Designing a minibinder against a HicB family protein

A phenylalanine on a beta strand marks the middle of this site on the target, a HicB family protein from Planctomycetota. The starting binder, 75 residues long, pairs a strand of its own with that strand and rests against a neighbouring helix. All structures and binding outcomes here come from computation, and none is measured.

Target sequence: MSTRSKESSGRKAKASKLLDRPFDPALLKRARKIACGYRLVLEVDKEAGFIGSSVELPGVFADGPTPDSCVEATQQALAFAVATMIECGQNPPAPASTDKRDVQVNVRLTAHEKSLLQEAARRLGFKGISDFVRIAALERTSAA

Starting binder: MIRLSREEIREIRRIFRELPGPAQILARDPDGRIYLLFKTGDSISVIGPLTEEQALELYRRLPKPIIRAFRSLRR

Computed backbone of the complex, before any changes:
């Protein structure tokens, strides 16, 4: 039988007694799938070994003594964060590698700056200035 | 933006070390931002900033640690 509470109009929020409840397994599976698409950043740390974070959710991070343990902990934290966002009615960020670019940022440039960026984009094989700027900025944040 | 400063991270970890064993703590910094810290194996994880609703839901959902706490980072 499917869940009877699949879309109860929120009347059940208080009736759950607020007792400890694990995430719905289907929700957690979905959250893990989304989080697995996120771009991870690992940094060496003298005290913790490694610190992991992601581009898409920079306030989520974990540490670990080895790269594998750090990646595992970071991906777990990301999955929990994504699951929580979904449960609370928020859309998690799309993975940075997705083709859907649904957010716009406006940058004001001088005419000279625009010319330089346009020529760099052409020289480096980008379709346009927007793609070049996006990729270069993301590389700067992940290369750190 | 939504990333913790290095000092905030150290303060949160200092608080986490005050708790024995596996632990889960909600912390609020002086700016009112809420973070959840939890320990899994040899790893400490931080999730934040969270709204109050998100923090309470996440706190309830994580694997049951020996200790759960809520704390303000400063008085």
């Amino acid at each position: 039988m499917s869940t009877r509470s699949k879309e109860s109009s929120g009347r059940k929020a208080k009736a759950s007694k607020l007792l400890d409840r694990p995430f719905d397994p289907a929700l957690l599976k979905r959250a893990r799938k989304i989080a697995c698409g996120y771009r991870l950043v690992l940094e060496v740390d003298k005290e913790a070994g490694f610190i992991g974070s992601s581009v898409e959710l920079p306030g989520v991070f974990a540490d670990g003594p080895t790269p594998d343990s750090c990646v595992e902990a970071t991906q777990q934290a990301l999955a929990f964060a994504v699951a929580t966002m979904i449960e609370c009615g928020q859309n998690p960020p799309a993975p940075a590698s997705t083709d859907k670019r649904d957010v716009q940022v406006n940058v004001r440039l001088t005419a000279h700056e625009k010319s330089l960026l346009q020529e760099a984009a052409r020289r480096l094989g980008f379709k346009g200035i927007s793609d070049f700027v996006r990729i270069a900025a993301l590389e700067r944040t992940s290369a750190a | 933006m939504i990333r913790l400063s290095r000092e905030e991270i150290r303060e949160i970890r200092r608080i986490f070390r005050e708790l024995p064993g596996p632990a889960q703590i909600l912390a609020r910094d002086p700016d009112g931002r809420i973070y959840l810290l939890f320990k899994t194996g040899d790893s400490i994880s931080v999730i934040g900033p969270l709204t109050e609703e998100q923090a309470l839901e996440l706190y309830r959902r994580l694997p049951k640690p020996i200790i759960r706490a809520f704390r303000s980072l400063r008085r």

Each design is compared with the parent sequence, the best one so far. Replaced residues always belong to the binder, and the partners they touch belong to the target.

The first design has alanine in place of Arg13, leucine in place of Thr40 and tyrosine in place of Arg61. Arg13 forms a salt bridge with Asp63, and Thr40 grazes Gln76. Arg61 bridges to Glu87, hydrogen-bonds to the backbone of Arg21 and Pro22, and lies against Arg21 and Phe23. Predicted affinity decreases. Ala13 has no lasting contact, Leu40 only brushes the target, and Tyr61 rests on Pro22 and Phe23. Losing both salt bridges may be the cost, although the binder's Arg17 takes over at Asp63.

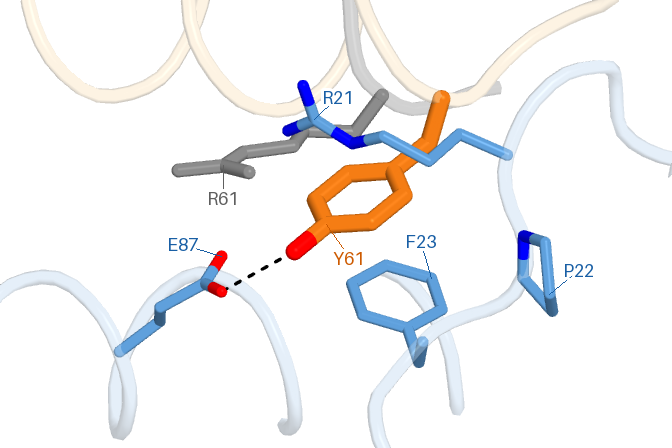
Tyrosine in place of Arg61 near target Arg21, Pro22, Phe23 and Glu87, with the old binder overlaid on the new pose and, as in all close-ups, the old side chain gray, the new one orange and target residues blue. Dashes in these pictures mark polar contacts in a single prediction; the description keeps to bonds found in a majority of the models.

Tyrosine in place of Arg61 next comes with lysine in place of Arg13, alanine in place of Val46 and methionine in place of Arg68. Val46 pairs with the backbone of Phe61, the central phenylalanine, and lies against it, while Arg68 bridges to Asp20. Predicted affinity decreases sharply, and no reliable pose emerges. Three arginines with acidic partners change at once, but no single replacement can be blamed.

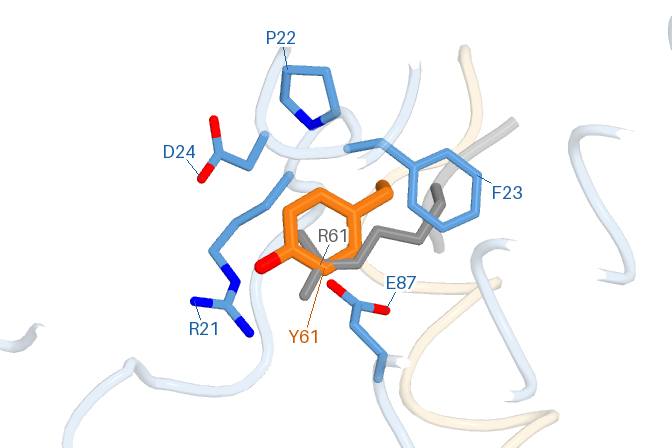
Tyrosine in place of Arg61, overlaid on the earlier pose beside target Arg21, Pro22, Phe23, Asp24 and Glu87.

Lysine in place of Arg61, tried alone, keeps a positive charge at the position facing Glu87 and the Arg21 loop. The result is a decrease in predicted affinity. Lys61 hardly reaches Glu87, the binder shifts, and its Ile44 loses the backbone bonds to Asp63. In this parent, arginine's longer reach and extra hydrogen-bond donors may help hold the pose.

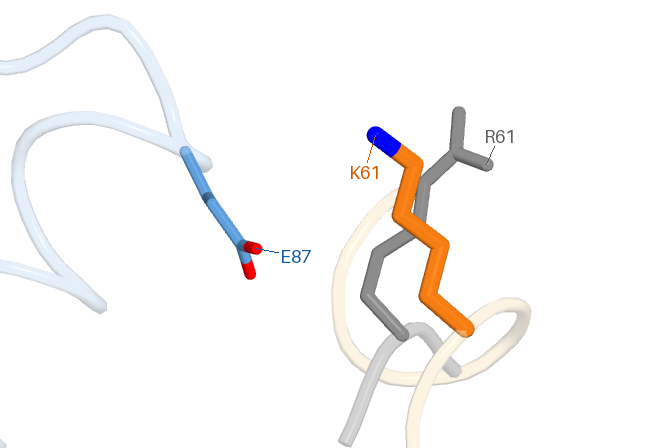
Lysine in place of Arg61 near target Glu87, with the old binder overlaid on the new pose.

Another design has arginine in place of Ile2, asparagine in place of Ser43 and alanine in place of Val46. Ile2 skims Gly59, Ser43 hydrogen-bonds to the Asp63 backbone, and Val46 pairs with Phe61. Predicted affinity increases, and all three replacements enter the parent sequence. Asn43 keeps the Asp63 bond, adds one to Ser69 and meets Ala73. Ala46 preserves the pairing, Arg2 stays peripheral, and the binder's first helix gains contact with Ile51 and Phe61. The longer polar side chain at 43 and the smaller one at 46 could both contribute.

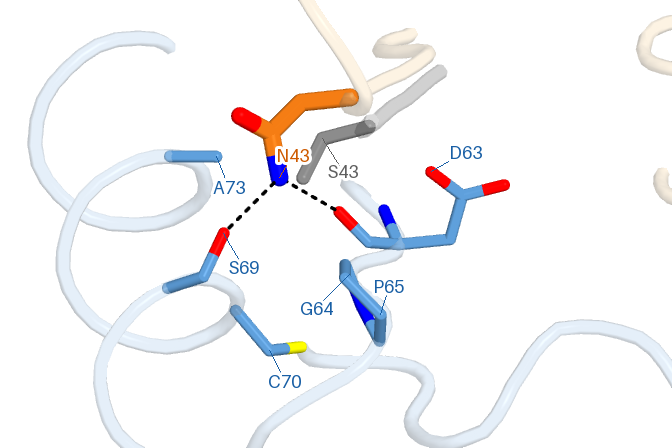
Asparagine in place of Ser43, with target Asp63, Gly64, Pro65, Ser69, Cys70 and Ala73.

Near the binder's N-terminus, a design puts phenylalanine in place of Leu4, asparagine in place of Ile9 and glutamate in place of Arg13. Leu4 and Ile9 cover Phe61, Ile9 also touches Ile51, and Arg13 meets Ala48 and bridges to Asp63. A large decrease in predicted affinity follows, with no dependable pose. Plausibly Asn9 is too polar for this greasy patch and Glu13 is repelled by Asp63, though the effects are not separated.

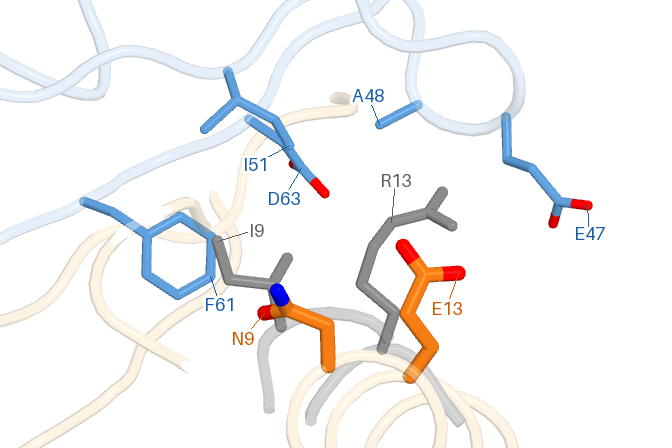
Glutamate in place of Arg13 and asparagine in place of Ile9, overlaid on the earlier pose with target Glu47, Ala48, Ile51, Phe61 and Asp63.

Valine in place of Ile44 trims one carbon from a strand residue whose backbone bonds to Asp63. Predicted affinity decreases steeply. Val44 keeps those bonds, while the binder's Asn43 loses its bond to Ser69. The extra carbon may help position the strand, but the contacts hardly explain so large an effect.

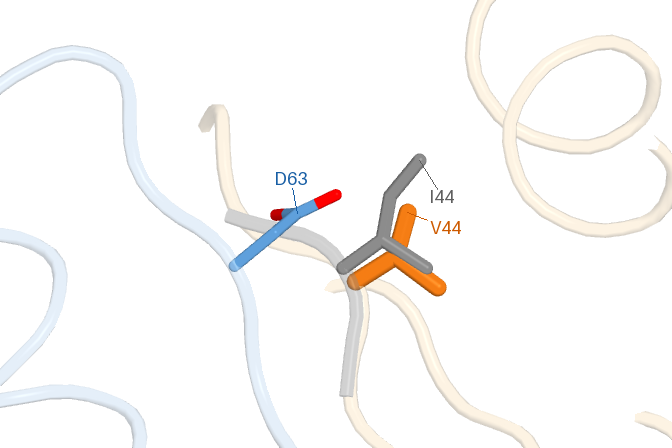
Valine in place of Ile44, beside target Asp63.

The next design carries isoleucine in place of Gln24, histidine in place of Phe38, glutamate in place of Thr40 and arginine in place of Glu57. Gln24 and Thr40 have no regular partner, Phe38 lies on Ala77 and Phe80, and Glu57 touches Cys88 close to the like-charged Glu87. This set increases predicted affinity and becomes the parent sequence. Ile24, His38 and Glu40 all meet Leu18, His38 also reaches Leu19, and Arg57 stays on Cys88. Covering these leucines and relieving the repulsion with Glu87 are both likely contributions.

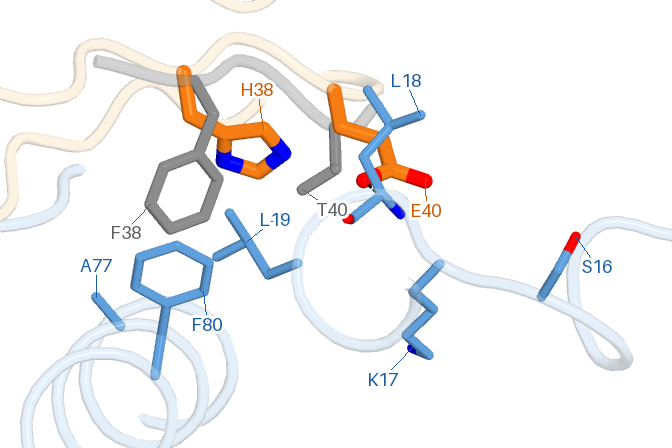
Histidine in place of Phe38 and glutamate in place of Thr40, with target Ser16, Lys17, Leu18, Leu19, Ala77 and Phe80.

Proline in place of Arg2, methionine in place of Ile44 and glutamate in place of Ala46 come together. Arg2 brushes Pro58 and Gly59, while the other two pair with Asp63 and Phe61. Predicted affinity decreases greatly, and the binder has no convincing pose. A charge beside the Phe61 ring, or the loss of a strand-favouring branched residue at 44, could be responsible.

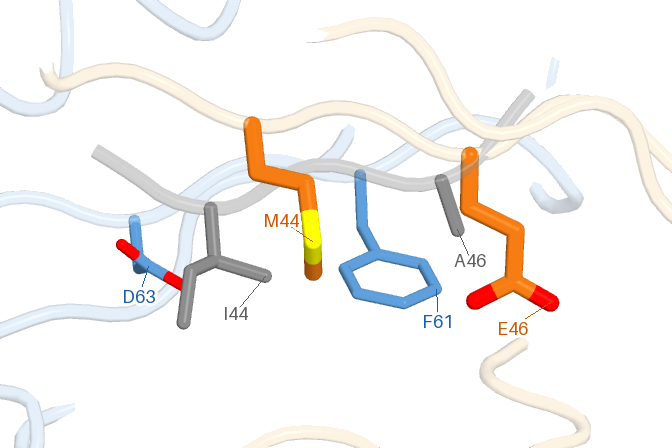
Glutamate in place of Ala46 and methionine in place of Ile44, with target Phe61 and Asp63.

Glutamate in place of Asp42 lengthens a loop residue that rests on Pro65. Predicted affinity is essentially unchanged, so the parent sequence stays. Glu42 makes the same contact, suggesting that this spot has room for either acid.

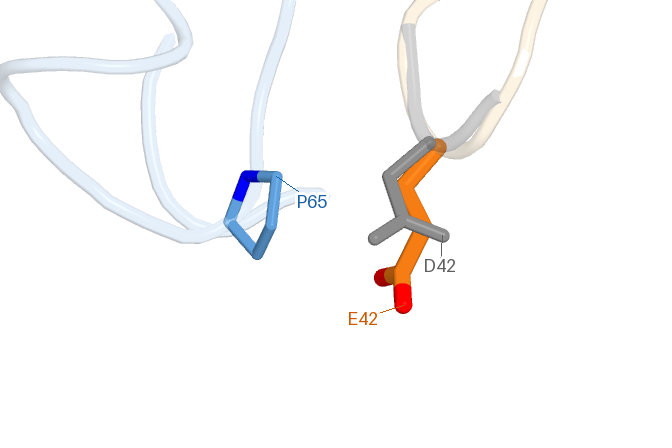
Glutamate in place of Asp42, beside target Pro65.

Next door, tyrosine in place of Asn43 changes the residue that bonds to Asp63 and Ser69 and touches Ala73. There is a large decrease in predicted affinity. Tyr43 keeps only the Ala73 contact, and the pose shifts, taking the binder's Arg6 off Ile51 and its Ile12 off Phe61. The ring is probably too bulky to make the short-range bonds available to serine or asparagine.

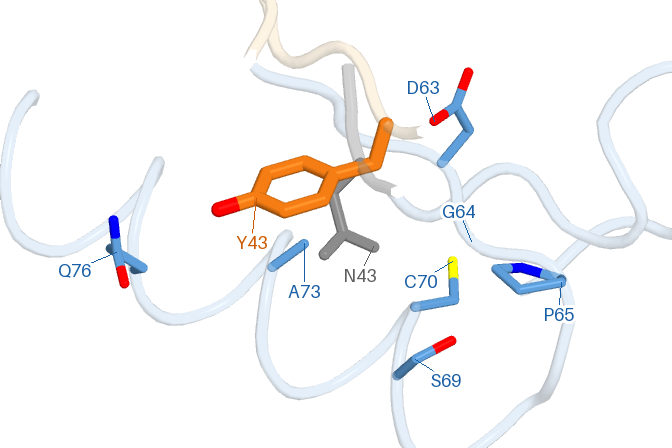
Tyrosine in place of Asn43, with target Asp63, Gly64, Pro65, Ser69, Cys70, Ala73 and Gln76.

A further design has valine in place of Asn43, tyrosine in place of Leu4, leucine in place of Ile24 and valine in place of Ser45. Besides the Asn43 bonds, this involves Leu4 on Phe61, Ile24 on Leu18 and Ser45 on Ala62. Predicted affinity decreases sharply, leaving no trustworthy pose. Valine's side chain cannot hydrogen-bond, which fits a need for a small polar residue at 43, but the other replacements may matter too.

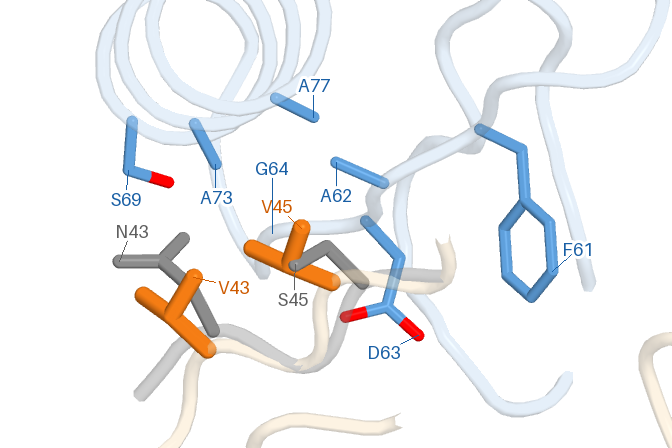
Valine in place of both Asn43 and Ser45, overlaid on the earlier pose with target Phe61, Ala62, Asp63, Gly64, Ser69, Ala73 and Ala77.

Lysine in place of Arg13 is then combined with phenylalanine in place of Leu36 and alanine in place of Gln54. Arg13 meets Ala48 and Asp63, Leu36 touches Phe80, and Gln54 lies over Thr84 and Cys88 while bonding to Gln90. Here predicted affinity decreases. Lys13 and Phe36 keep the old contacts, whereas Ala54 loses the bond and scarcely reaches the helix, making it the likeliest cause.

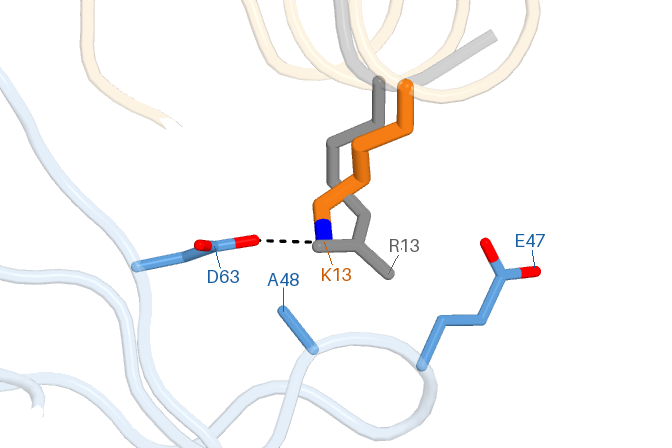
Lysine in place of Arg13, with target Glu47, Ala48 and Asp63.

Another design brings lysine in place of Arg3, tyrosine in place of Ala46 and histidine in place of Arg61. In the parent, Arg3 engages Glu43 and Ser53, Ala46 pairs with Phe61, and Arg61 holds Pro22 and Glu87. The decrease in predicted affinity is large. Lys3 loses both partners, and His61 trades the salt bridge for a hydrogen bond while touching Arg21 and Phe23. Tyr46 adds contacts with Ala62 and Asp63, but the binder's first helix loses contacts with Ile51 and Phe61, perhaps crowded out by the new ring.

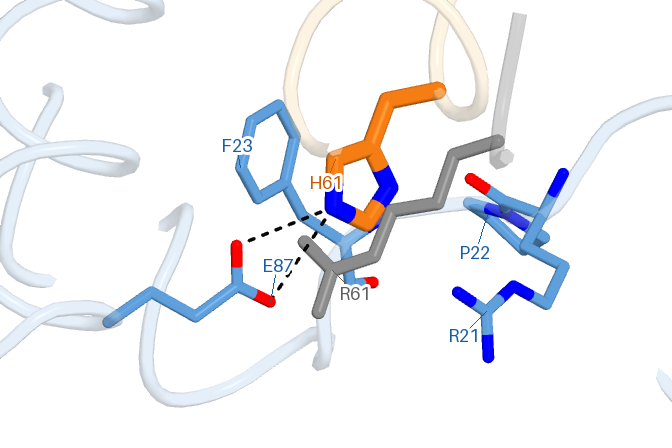
Histidine in place of Arg61 near target Arg21, Pro22, Phe23 and Glu87, with the old binder overlaid on the new pose.

Lysine in place of Gly48 adds a side chain just past the binder's pairing strand, where the backbone bonds to Gly59. Predicted affinity decreases heavily, and no credible pose is found. The position probably needs glycine's small size or its unusual backbone angles.

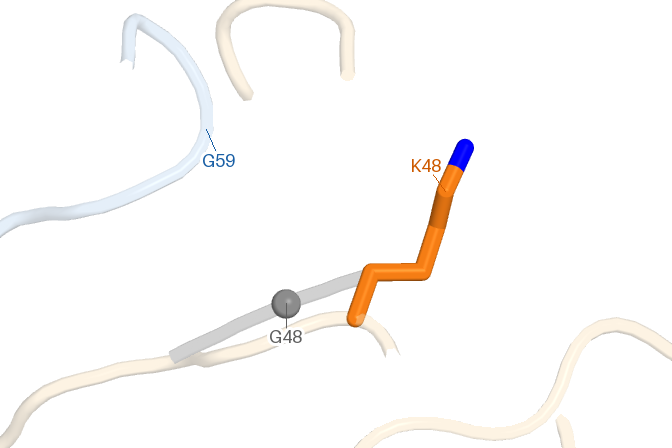
Lysine in place of Gly48, overlaid on the earlier pose beside target Gly59.

Phenylalanine in place of Leu4, which touches Phe61, now appears alone. Predicted affinity increases, and the replacement joins the parent sequence. Phe4 spreads over Gly59, Val60 and Phe61, while the binder's Arg3 gains contact with Pro58 and the Ser54 backbone. A flat ring seems to cover this stretch better than leucine, so the earlier decrease involving Phe4 probably came from Asn9, Glu13 or both.

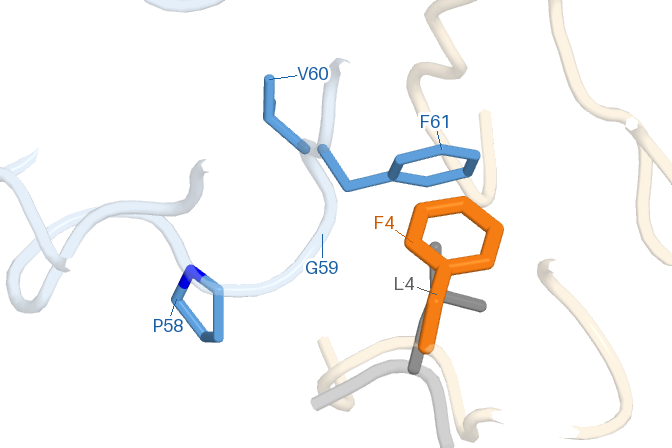
Phenylalanine in place of Leu4, with target Pro58, Gly59, Val60 and Phe61.

The following design has valine in place of Ile25, valine in place of Ile44 and lysine in place of Arg61. Ile25 has no stable partner, Ile44 pairs with Asp63, and Arg61 holds Pro22 and Glu87. Together they decrease predicted affinity. The replaced positions keep their contacts, though the binder's Arg6 leaves Ile51 and its Ile24 leaves Leu18. Val44 is a suspect, given its earlier effect alone.

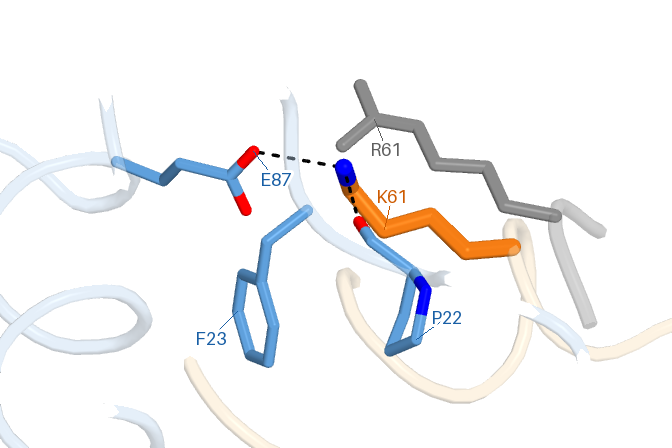
Lysine in place of Arg61, with target Pro22, Phe23 and Glu87.

Tyrosine in place of Arg2 and asparagine in place of Ile44 accompany phenylalanine in place of Ala46 and tyrosine in place of Ile47. Arg2 skims Pro58 and Gly59, Ile44 and Ala46 pair with the target strand, and Ile47 sits among Val60, Ala77, Phe80 and Ala81. Predicted affinity decreases by a wide margin. The pairing survives and Asn44 adds a bond to Asp63, but Tyr47 exchanges Ala77 and Phe80 for Thr84, and the binder's Met1 loses Leu57 and Gly59. The rings at 46 and 47 may be too large, and losing Ile44 may also count.

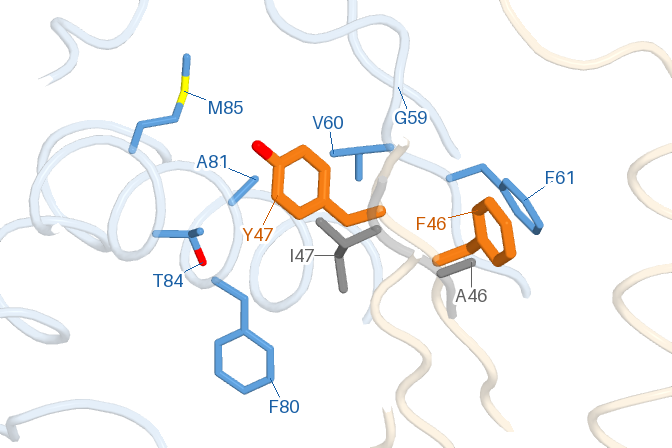
Tyrosine in place of Ile47 and phenylalanine in place of Ala46, with target Gly59, Val60, Phe61, Phe80, Ala81, Thr84 and Met85.

Lysine in place of Arg61, the partner of Pro22 and Glu87, is tried alone on the current parent sequence. Predicted affinity holds about level, and arginine stays. Lys61 reproduces the backbone bond, packing and salt bridge. It did not in the starting binder, so tolerance for lysine apparently depends on the surrounding interface.

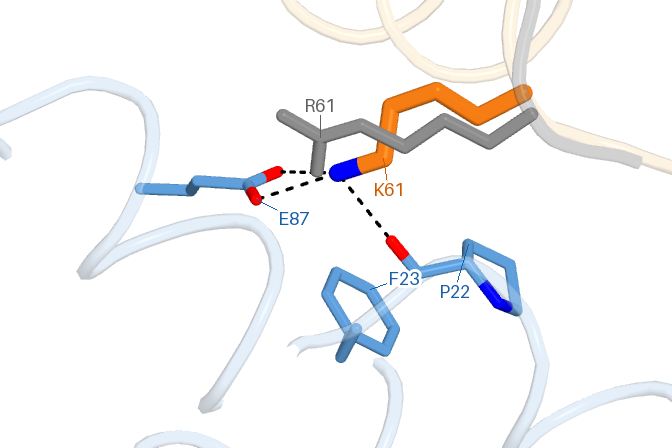
Lysine in place of Arg61 as a single replacement, with target Pro22, Phe23 and Glu87.

One design puts methionine in place of Arg6, phenylalanine in place of Ile9, isoleucine in place of Arg13 and tryptophan in place of Glu53. Arg6 bridges to Glu43 and Asp45, Arg13 bridges to Asp63, Ile9 covers Ile51 and Phe61, and Glu53 touches Cys88. The outcome is a decrease in predicted affinity. Met6, Phe9 and Ile13 gather around Ile51 and Trp53 stays on Cys88, but the pose shifts and the binder's Met1 lets go. Added hydrophobic contact seemingly does not repay the lost salt bridges, even with the binder's Arg10 picking up Glu43 and Asp45.

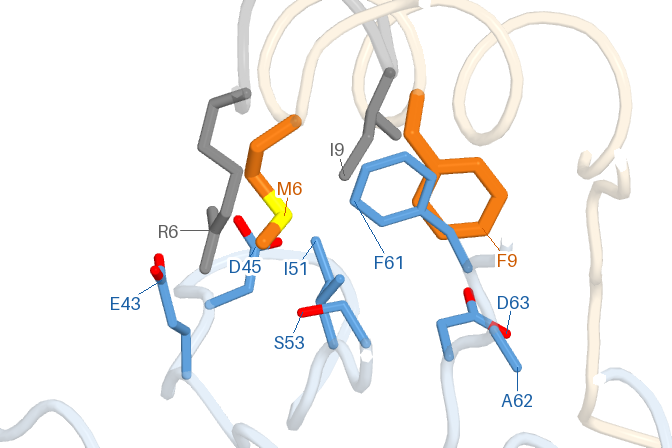
Methionine in place of Arg6 and phenylalanine in place of Ile9, with target Glu43, Asp45, Ile51, Ser53, Phe61, Ala62 and Asp63.

The best design overall is the parent sequence that gained Phe4. It differs from the start by Arg2, Phe4, Ile24, His38, Glu40, Asn43, Ala46 and Arg57, and has a confidently modelled interface and much higher predicted affinity.

Final binder: MRRFSREEIREIRRIFRELPGPAIILARDPDGRIYLLHKEGDNISAIGPLTEEQALRLYRRLPKPIIRAFRSLRR

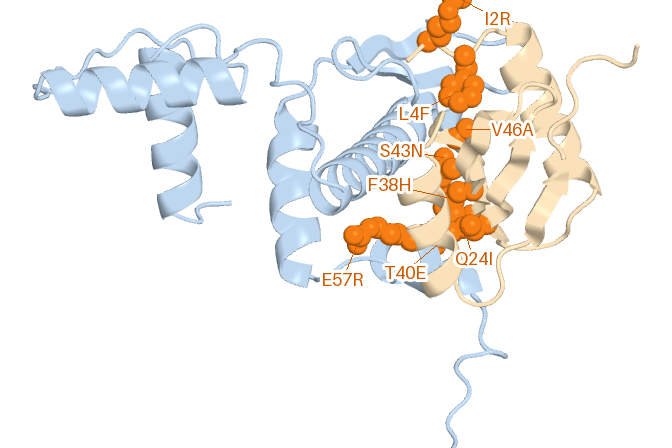
The whole final complex, with the target pale blue, the binder pale orange and side chains that differ from the start as orange spheres.

The predictions favor a binder strand paired with target Gly59, Phe61 and Asp63. On that strand and its adjoining loop they prefer a small hydrogen-bonding residue at 43, isoleucine at 44, a small residue at 46, a branched hydrophobic one at 47 and glycine at 48. Target Phe61 is best covered by phenylalanine at binder position 4, supported by isoleucines at 9 and 12.

Around this core, the favored designs place positive residues at binder positions 6, 13 and 61, facing target Glu43 and Asp45, Asp63, and Glu87 respectively. They also keep the binder's Gln54 against target Thr84, Cys88 and Gln90, and cover target Leu18 and Leu19 from positions 24 and 38, although this evidence comes mostly from combined replacements. The predictions argue against tyrosine at binder position 43, valine at 44 and lysine at 48, and less directly against rings at 46 and 47, a polar residue at 9, and acids facing the target's acids.